A minibinder against a Kribbella DUF305 protein

The starting design was an 81-residue minibinder that laid one face of its beta sheet across the helices and an adjoining loop of a DUF305 domain-containing protein from Kribbella. All structures and outcomes here are computational predictions of binding, and none was measured.

Target: MAVGVLAAVLLAGCGDPDQKLRDNAAQTARTAASDVNTTRLVVEQLQAHRLWIQPARRMVDDAEKSLGTTADSFSTQQPSTEQSARLYEQVNSTLDDAVAAVTAVRIALGNSDLAAAERQLAALQLSGEDLDQVGELAK

Starting design: EEEIEVEVNGNKVKFYIFKEDEDTYIVAGLGKDLPPEKYEELREKAIEAVKKYFKEKEKTDVDLEVYMAEEGIVQIIVRLL

In silico complex, binder last:
Amino acid sequence: MAVGVLAAVLLAGCGDPDQKLRDNAAQTARTAASDVNTTRLVVEQLQAHRLWIQPARRMVDDAEKSLGTTADSFSTQQPSTEQSARLYEQVNSTLDDAVAAVTAVRIALGNSDLAAAERQLAALQLSGEDLDQVGELAK
Amino acid sequence: EEEIEVEVNGNKVKFYIFKEDEDTYIVAGLGKDLPPEKYEELREKAIEAVKKYFKEKEKTDVDLEVYMAEEGIVQIIVRLL
Repeated sequence: MAVGVLAAVLLAGCGDPDQKLRDNAAQTARTAASDVNTTRLVVEQLQAHRLWIQPARRMVDDAEKSLGTTADSFSTQQPSTEQSARLYEQVNSTLDDAVAAVTAVRIALGNSDLAAAERQLAALQLSGEDLDQVGELAK
Repeated sequence: EEEIEVEVNGNKVKFYIFKEDEDTYIVAGLGKDLPPEKYEELREKAIEAVKKYFKEKEKTDVDLEVYMAEEGIVQIIVRLL
């Protein structure tokens, strides 16, 4: 009677294991998108001569470190269904592309090579859009 | 590697400090998660934090030139008095 109702309430509190993966994916996408967008902003402000290169290097270095930490943390998730496995793979693939673009910018700025950094603007824009899309899919 | 932080609207904003000359520094930060209406507060708190930092570290007052770029970028030239 009352015991059966109490047990059902307690089990409902355990939640859906795929919901944890989805919540983590959405948060990962938001954090990664912020790091990608920071990198794009830095390159754009360098192009406009509104940002000095010393601060720019530090801003991108920090964005790369944040993005790497975010990607490493998400990689530890363990999807339990085919649907969540597809989301997991999509998030990791999108993060790999984002990391590659941000790292390329860090390297370019370390070499004082603004043209190389500028060549990453399209990849940064695409990665930011893909992270936004993945974040919506994780909802 | 010298850094200071300010807090605006619950967001921590990091500022990086670079020595350019004997008496000249550059300080810069990005309020990436701040809404535009908070940029003036960021500017004022950055000025306060920079003055405090150099008063404590260099035991001197400073002259500041503040440059605001788009999207919450704040760059400051600091001259020791």

In the middle of the sheet, binder Ile26, Tyr67, Gln75 and Ile77 gathered around Trp52 of the target loop. To one side, binder Tyr16 and Phe18 lay against target Arg58, flanked by salt bridges. To the other, binder Leu30 and Ile73 covered a largely nonpolar patch that included target Leu41 and Met59. Each round made changes to the binder and was compared with the reference, the best design up to that point.

Round 1 changed Ala69 to Gln and Ile77 to Asp, and the modelled interface deteriorated sharply. On strand 4, Gln69 added a hydrogen bond to the backbone of target Arg50, but on strand 5, Asp77 gave up the packing against target Trp52. A short carboxylate is probably a poor substitute for hydrocarbon beside an indole ring.

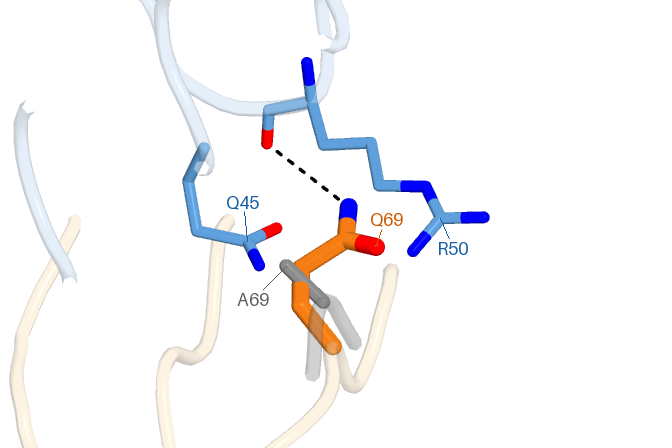
Ala69 to Gln is shown near target Gln45 and Arg50, with the old side chain gray, the new one orange and target residues blue. Only one of the repeated predictions is pictured each time, with dashes for its possible hydrogen bonds; a bond that most other predictions lack is treated as absent in the text.

Round 2 paired Tyr16 to Ile with Glu20 to Lys, both on strand 2, and was disfavored by the calculation. Ile16 still touched target Arg58 but lacked tyrosine's hydrogen bond to target Asp62, while position 20 traded a hydrogen bond with target Gln54 for packing on Trp52. The binder also shifted and lost salt bridges, which made the cause hard to place.

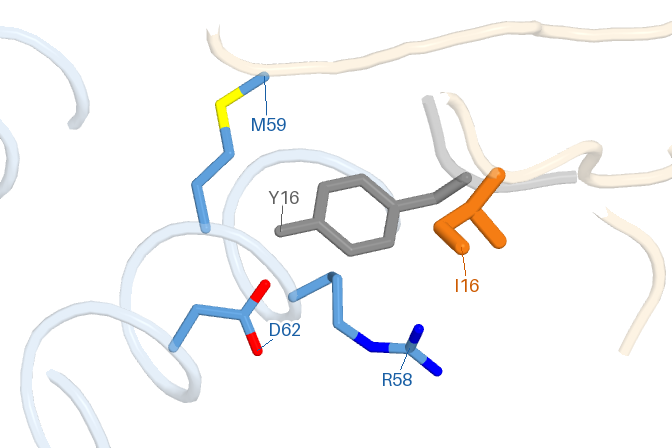
Tyr16 to Ile is shown with target Arg58, Met59 and Asp62.

In round 3, Glu1 to Asn, Asp33 to Glu and Gln75 to Trp were predicted to be strongly deleterious. No reliable binding pose emerged. The first two lay in loops, but Gln75, on strand 5, had hydrogen-bonded to the backbone of target Arg50 and Trp52. A bulky indole is unlikely to reproduce that arrangement.

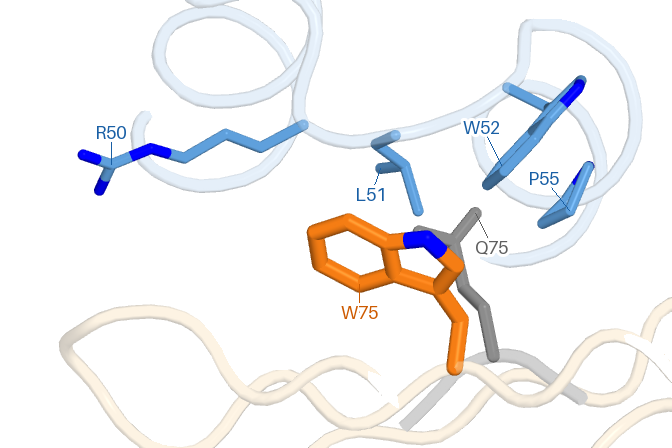
Gln75 to Trp is shown with target Arg50, Leu51, Trp52 and Pro55.

Round 4 combined Glu1 to Leu, Glu71 to Lys and Ile73 to Phe, which were predicted to destabilize the complex greatly. Phe73, on strand 5, actually reached further, adding target Val42 and Met59. However, Leu1 lost the salt bridge to target Arg58, Lys71 in its loop hardly met target Leu41, and binder Leu30 came off Met59. The larger ring may have displaced its neighbor.

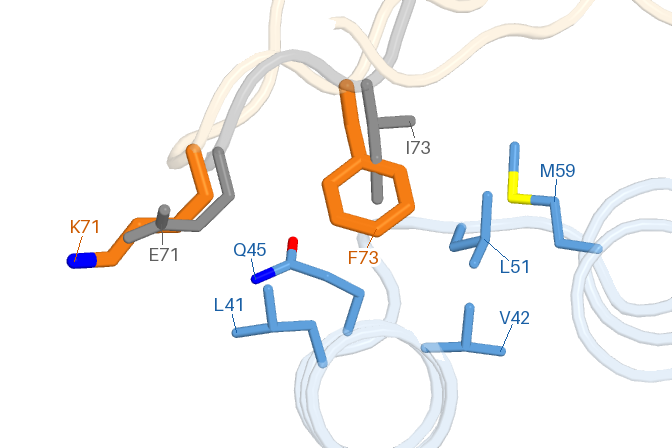
Ile73 to Phe and Glu71 to Lys are shown with target Leu41, Val42, Gln45, Leu51 and Met59.

With Lys32 to Arg and Tyr67 to Leu in round 5, the modelled interface deteriorated. Arg32, in a loop, kept lysine's bonds to target Ser34 and Asp35. Leu67, on strand 4, no longer reached target Trp52, so the lost aromatic packing seemed the likelier cause.

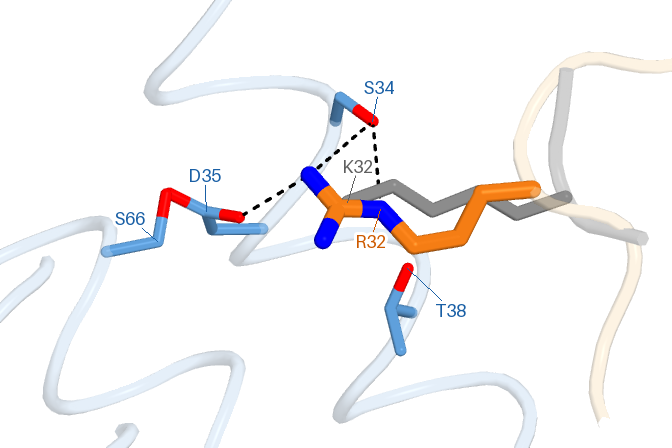
Lys32 to Arg is shown with target Ser34, Asp35, Thr38 and Ser66.

Round 6 brought Tyr16 to Leu, Phe18 to Pro and Leu30 to Phe, and was heavily disfavored. The model could not place the binder with confidence. Both aromatic rings facing target Arg58 were gone, proline may have disrupted strand 2, and Phe30 added bulk on strand 3 where leucine had met target Thr38 and Met59.

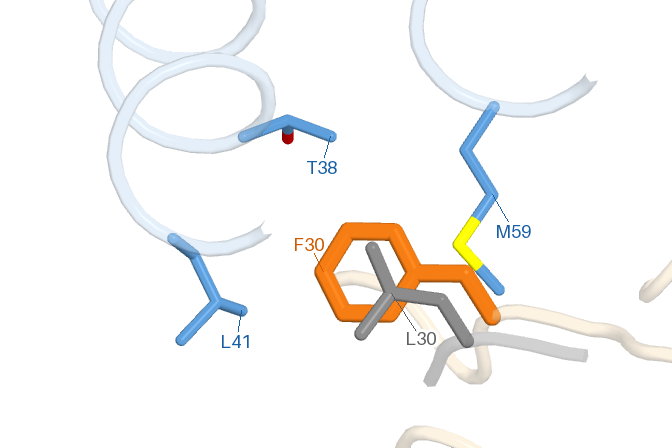
Leu30 to Phe is shown with target Thr38, Leu41 and Met59.

Tyr16 to Arg and Phe18 to Leu, in round 7, were predicted to be deleterious. Arg16 made a salt bridge to target Asp62, but binder Lys14 lost its own, as did binder Glu3 with target Arg58. Leu18 kept phenylalanine's partners, though perhaps it covered them less well than a flat ring.

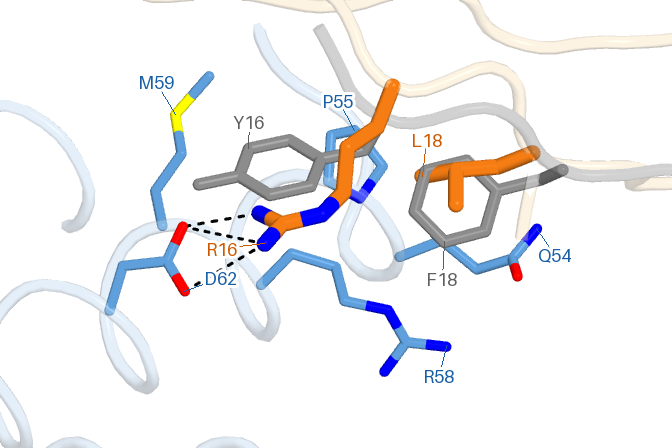
Phe18 to Leu and Tyr16 to Arg are shown with target Gln54, Pro55, Arg58, Met59 and Asp62.

Round 8 tested Glu1 to Asp with Ile77 to Asp, and the calculation strongly disfavored the pair. The shorter Asp1 lost the salt bridge to target Arg58, and Asp77 again left target Trp52. As in round 1, binder Gln75 also lost its bond to the target Arg50 backbone, suggesting that Ile77 helped hold this region in place.

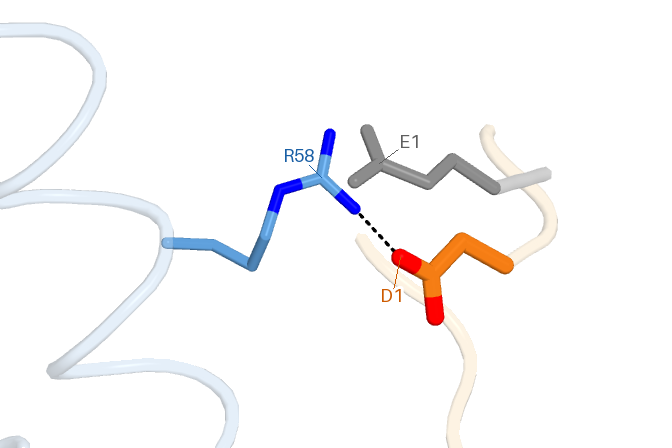
Glu1 to Asp is shown with target Arg58.

In round 9, Ala28 to Glu and Ala69 to Ser were predicted to be about neutral. Glu28, on strand 3, extended alanine's contact with target Pro55 to Leu51 and Trp52, while Ser69 lost touch with target Arg50. Gains and losses may have cancelled, and the starting design remained the reference.

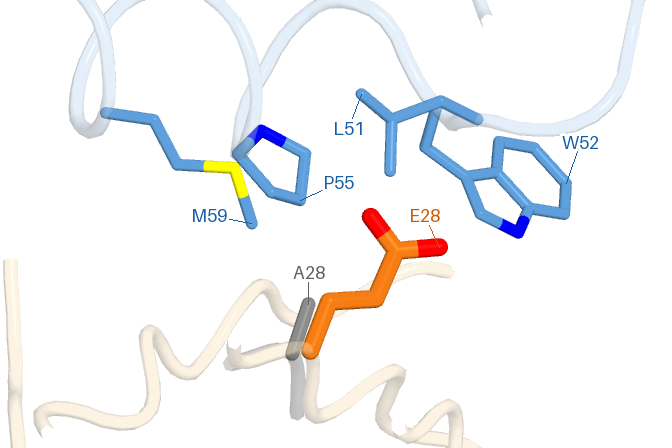
Ala28 to Glu is shown with target Leu51, Trp52, Pro55 and Met59.

Round 10 changed Asp33 to Thr and Gln75 to Lys, with a large predicted destabilization of the complex. There was no dependable pose to inspect. Asp33 had only grazed target Ser34, so suspicion fell on position 75, where lysine could donate hydrogen bonds but could not also accept them as an amide does.

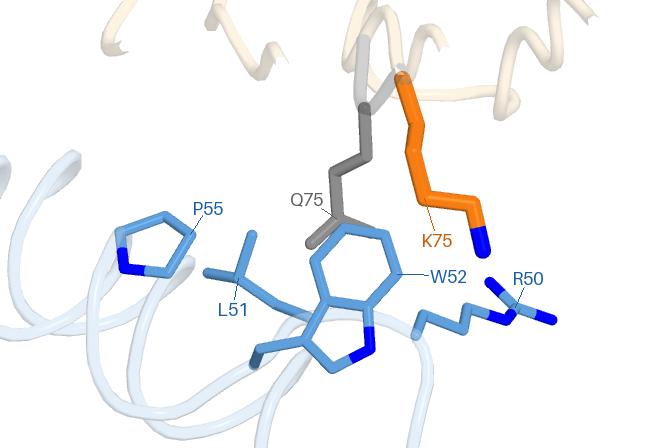
Gln75 to Lys is shown with target Arg50, Leu51, Trp52 and Pro55.

Round 11 made Tyr16 to Met, Lys32 to Tyr and Gln75 to Ile, a set predicted to be severely deleterious. Again the binder found no convincing placement. These changes removed the groups that had bonded to target Asp62, Asp35 and the loop backbone. Every replacement of Gln75 had coincided with a lost pose, although none was tested alone.

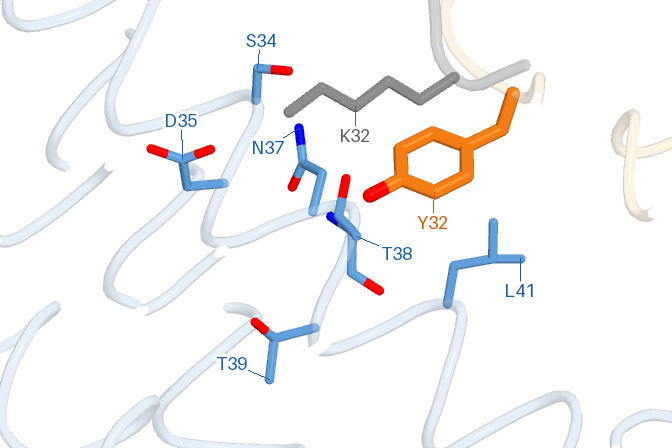
Lys32 to Tyr, laid onto the reference pose, is shown with target Ser34, Asp35, Asn37, Thr38, Thr39 and Leu41.

Round 12 changed Asp21 to Glu and Glu71 to Asn, and the modelled interface improved. Position 21, on strand 2, made no stable target contact before or after. Asn71 kept the packing on target Leu41 and added a hydrogen bond to Gln45, so a small neutral amide plausibly suited this partly nonpolar spot better than a charge. This design became the reference.

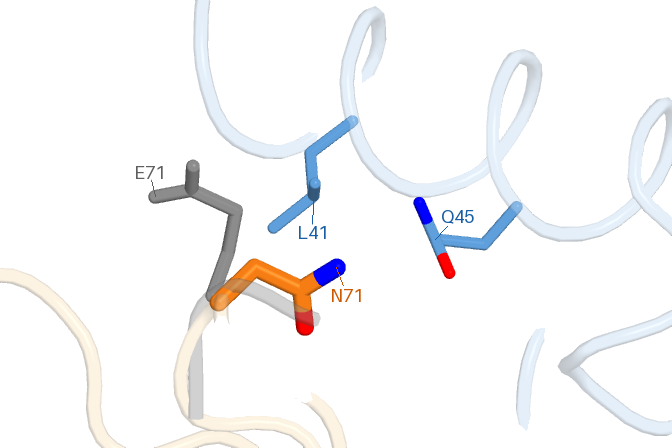
Glu71 to Asn is shown with target Leu41 and Gln45.

Glu1 to Met and Tyr16 to Gly followed in round 13, and the modelled interface deteriorated badly. Met1 packed on target Arg58 in place of a salt bridge, while Gly16 scarcely touched it and had no side chain for target Asp62. Glycine may also have loosened the strand.

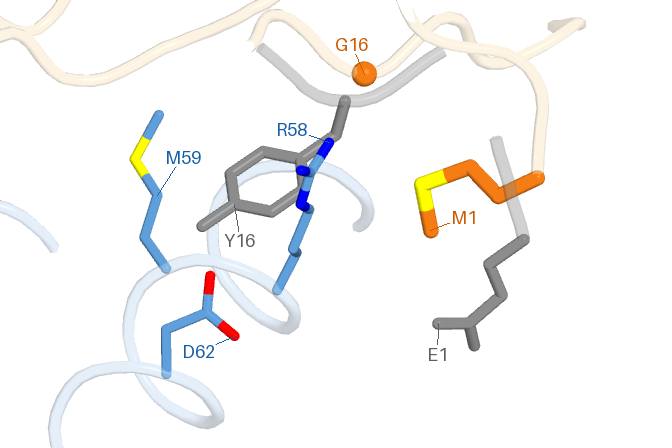
Tyr16 to Gly and Glu1 to Met are shown with target Arg58, Met59 and Asp62.

In round 14, Tyr16 to His, Leu30 to Val and Glu70 to Asp were favored by the calculation. His16 kept a ring against target Arg58 but left Asp62, Val30 retained target Thr38 and Met59, and Asp70, on strand 4, newly met target Leu41. Binder Lys32 gained a hydrogen bond to target Ser66. The salt bridges from binder Glu3 and Lys14 disappeared, so their loss in earlier rounds need not have been decisive. No single change could be credited, and all three entered the reference.

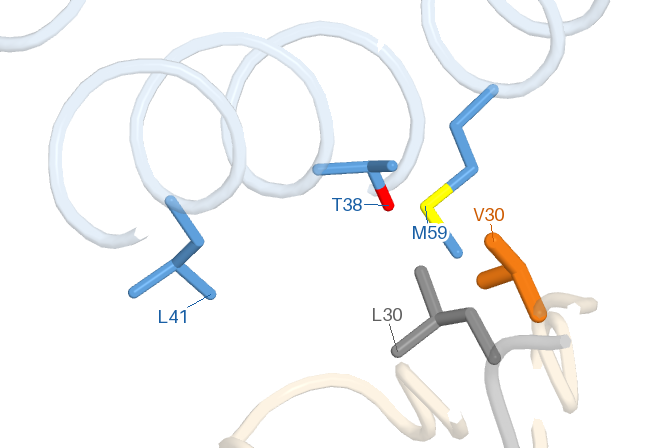
Leu30 to Val is shown with target Thr38, Leu41 and Met59.

Round 15 combined Phe18 to Val, Ile73 to Arg and Val74 to Ala, and was predicted to be highly deleterious. No trustworthy pose was found. Val74, on strand 5, had only brushed the target, but Val18 removed the ring over target Pro55, and Arg73 would have put a charge against nonpolar target Leu41 and Met59.

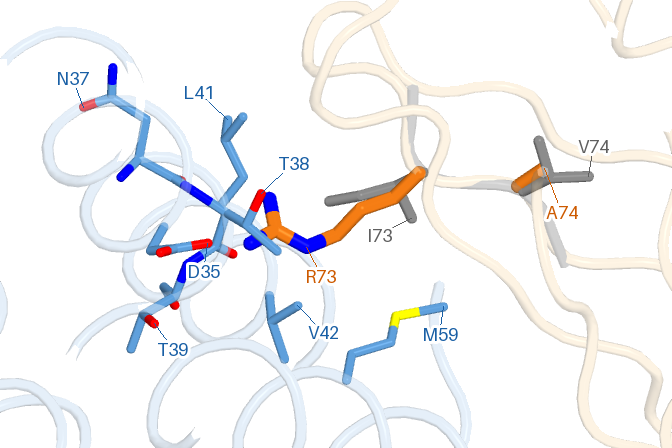
Ile73 to Arg and Val74 to Ala, laid onto the reference pose, are shown with target Asp35, Asn37, Thr38, Thr39, Leu41, Val42 and Met59.

Phe18 to Tyr and Glu20 to Lys, in round 16, were predicted to stabilize the complex. Tyr18 kept target Gln54 and Pro55, added Trp52 and hydrogen-bonded to Arg58. Lys20 packed on target Trp52, which glutamate had only skimmed, as suits a long cationic chain beside an indole. Lys20 had also appeared in the disfavored round 2, so its own contribution was uncertain. Both changes were carried forward.

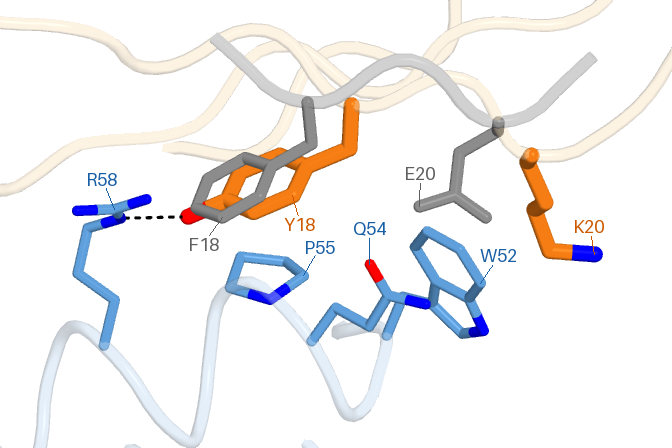
Phe18 to Tyr and Glu20 to Lys are shown with target Trp52, Gln54, Pro55 and Arg58.

Round 17 tried Tyr18 to Phe with Lys19 to Arg, and the calculation disfavored it by a wide margin. Position 19, on strand 2, made only glancing contact with target Trp52 either way. Phe18 kept the packing on target Trp52, Gln54 and Pro55 but lost the hydrogen bond to Arg58. That pointed to the hydroxyl, though Arg19 could not be excluded.

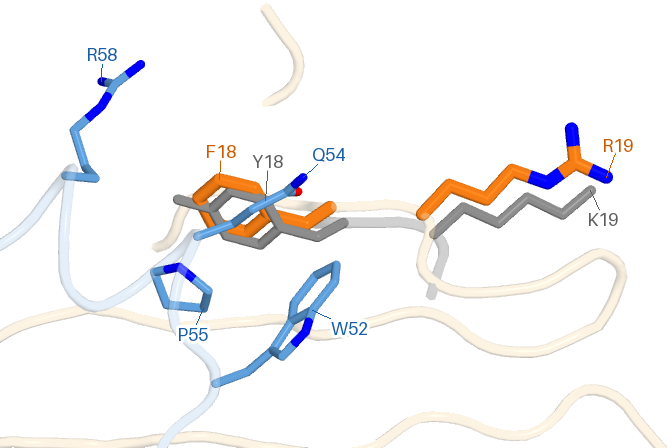
Tyr18 to Phe and Lys19 to Arg are shown with target Trp52, Gln54, Pro55 and Arg58.

In round 18, Lys32 to Arg and Asp70 to Trp were predicted to destabilize the complex substantially. Arg32 kept the bonds to target Asp35 and Ser66, and Trp70 still packed on target Leu41. The contacts did not explain this result.

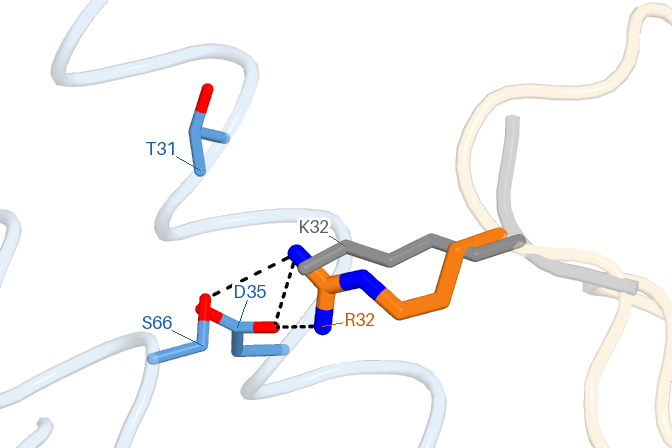
Lys32 to Arg is shown with target Thr31, Asp35 and Ser66.

Round 19 changed Gly29 to Ile, Asn71 to Leu and Val74 to Lys, and was strongly disfavored. The model settled on no clear pose. In the reference, Asn71 had come to hydrogen-bond with target Thr38 and the Ser34 backbone, which a leucine side chain could not do. Gly29, on strand 3, and Val74 had little target contact, but their replacements may have disturbed the sheet.

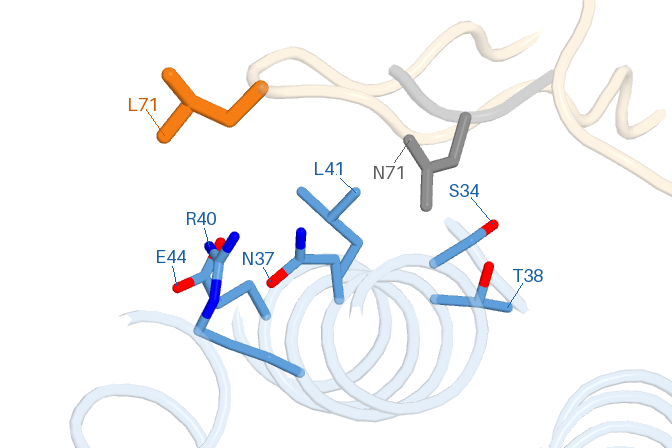
Asn71 to Leu, laid onto the reference pose, is shown with target Ser34, Asn37, Thr38, Arg40, Leu41 and Glu44.

The best design was that of round 16, carrying His16, Tyr18, Lys20, Glu21, Val30, Asp70 and Asn71. Its interface was modelled with confidence and was far more favorable than the starting one.

Final design: EEEIEVEVNGNKVKFHIYKKEEDTYIVAGVGKDLPPEKYEELREKAIEAVKKYFKEKEKTDVDLEVYMADNGIVQIIVRLL

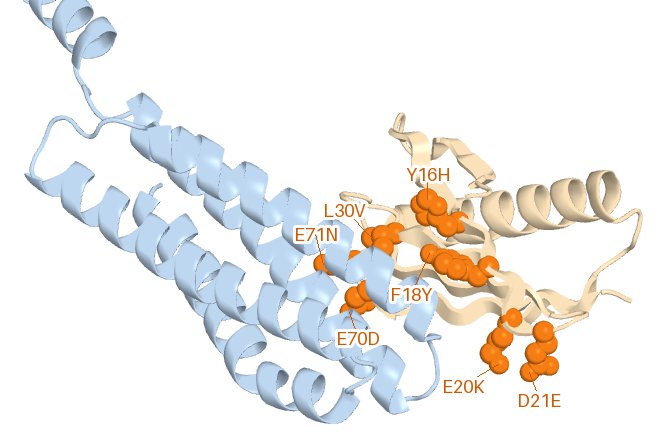
The final complex is shown with the target pale blue, the binder pale orange and the side chains that differ from the start as orange spheres.

The predictions favored a binder that surrounded target Trp52 with Tyr18, Lys20 and Ile26, kept Ile77 nearby, and offered the amide of Gln75 to the loop backbone. At target Arg58 they favored rings, with histidine at binder position 16 and a hydrogen-bonding tyrosine at 18. Target Leu41 and Met59 appeared best served by modest aliphatic groups at binder positions 30 and 73, bordered by a small amide at 71, while binder Lys32 paired with target Asp35. The calculations argued against replacing Gln75, putting an acid at 77, stripping the rings from 16 and 18, or adding bulk or positive charge beside target Leu41, though each of these was tested only alongside other changes.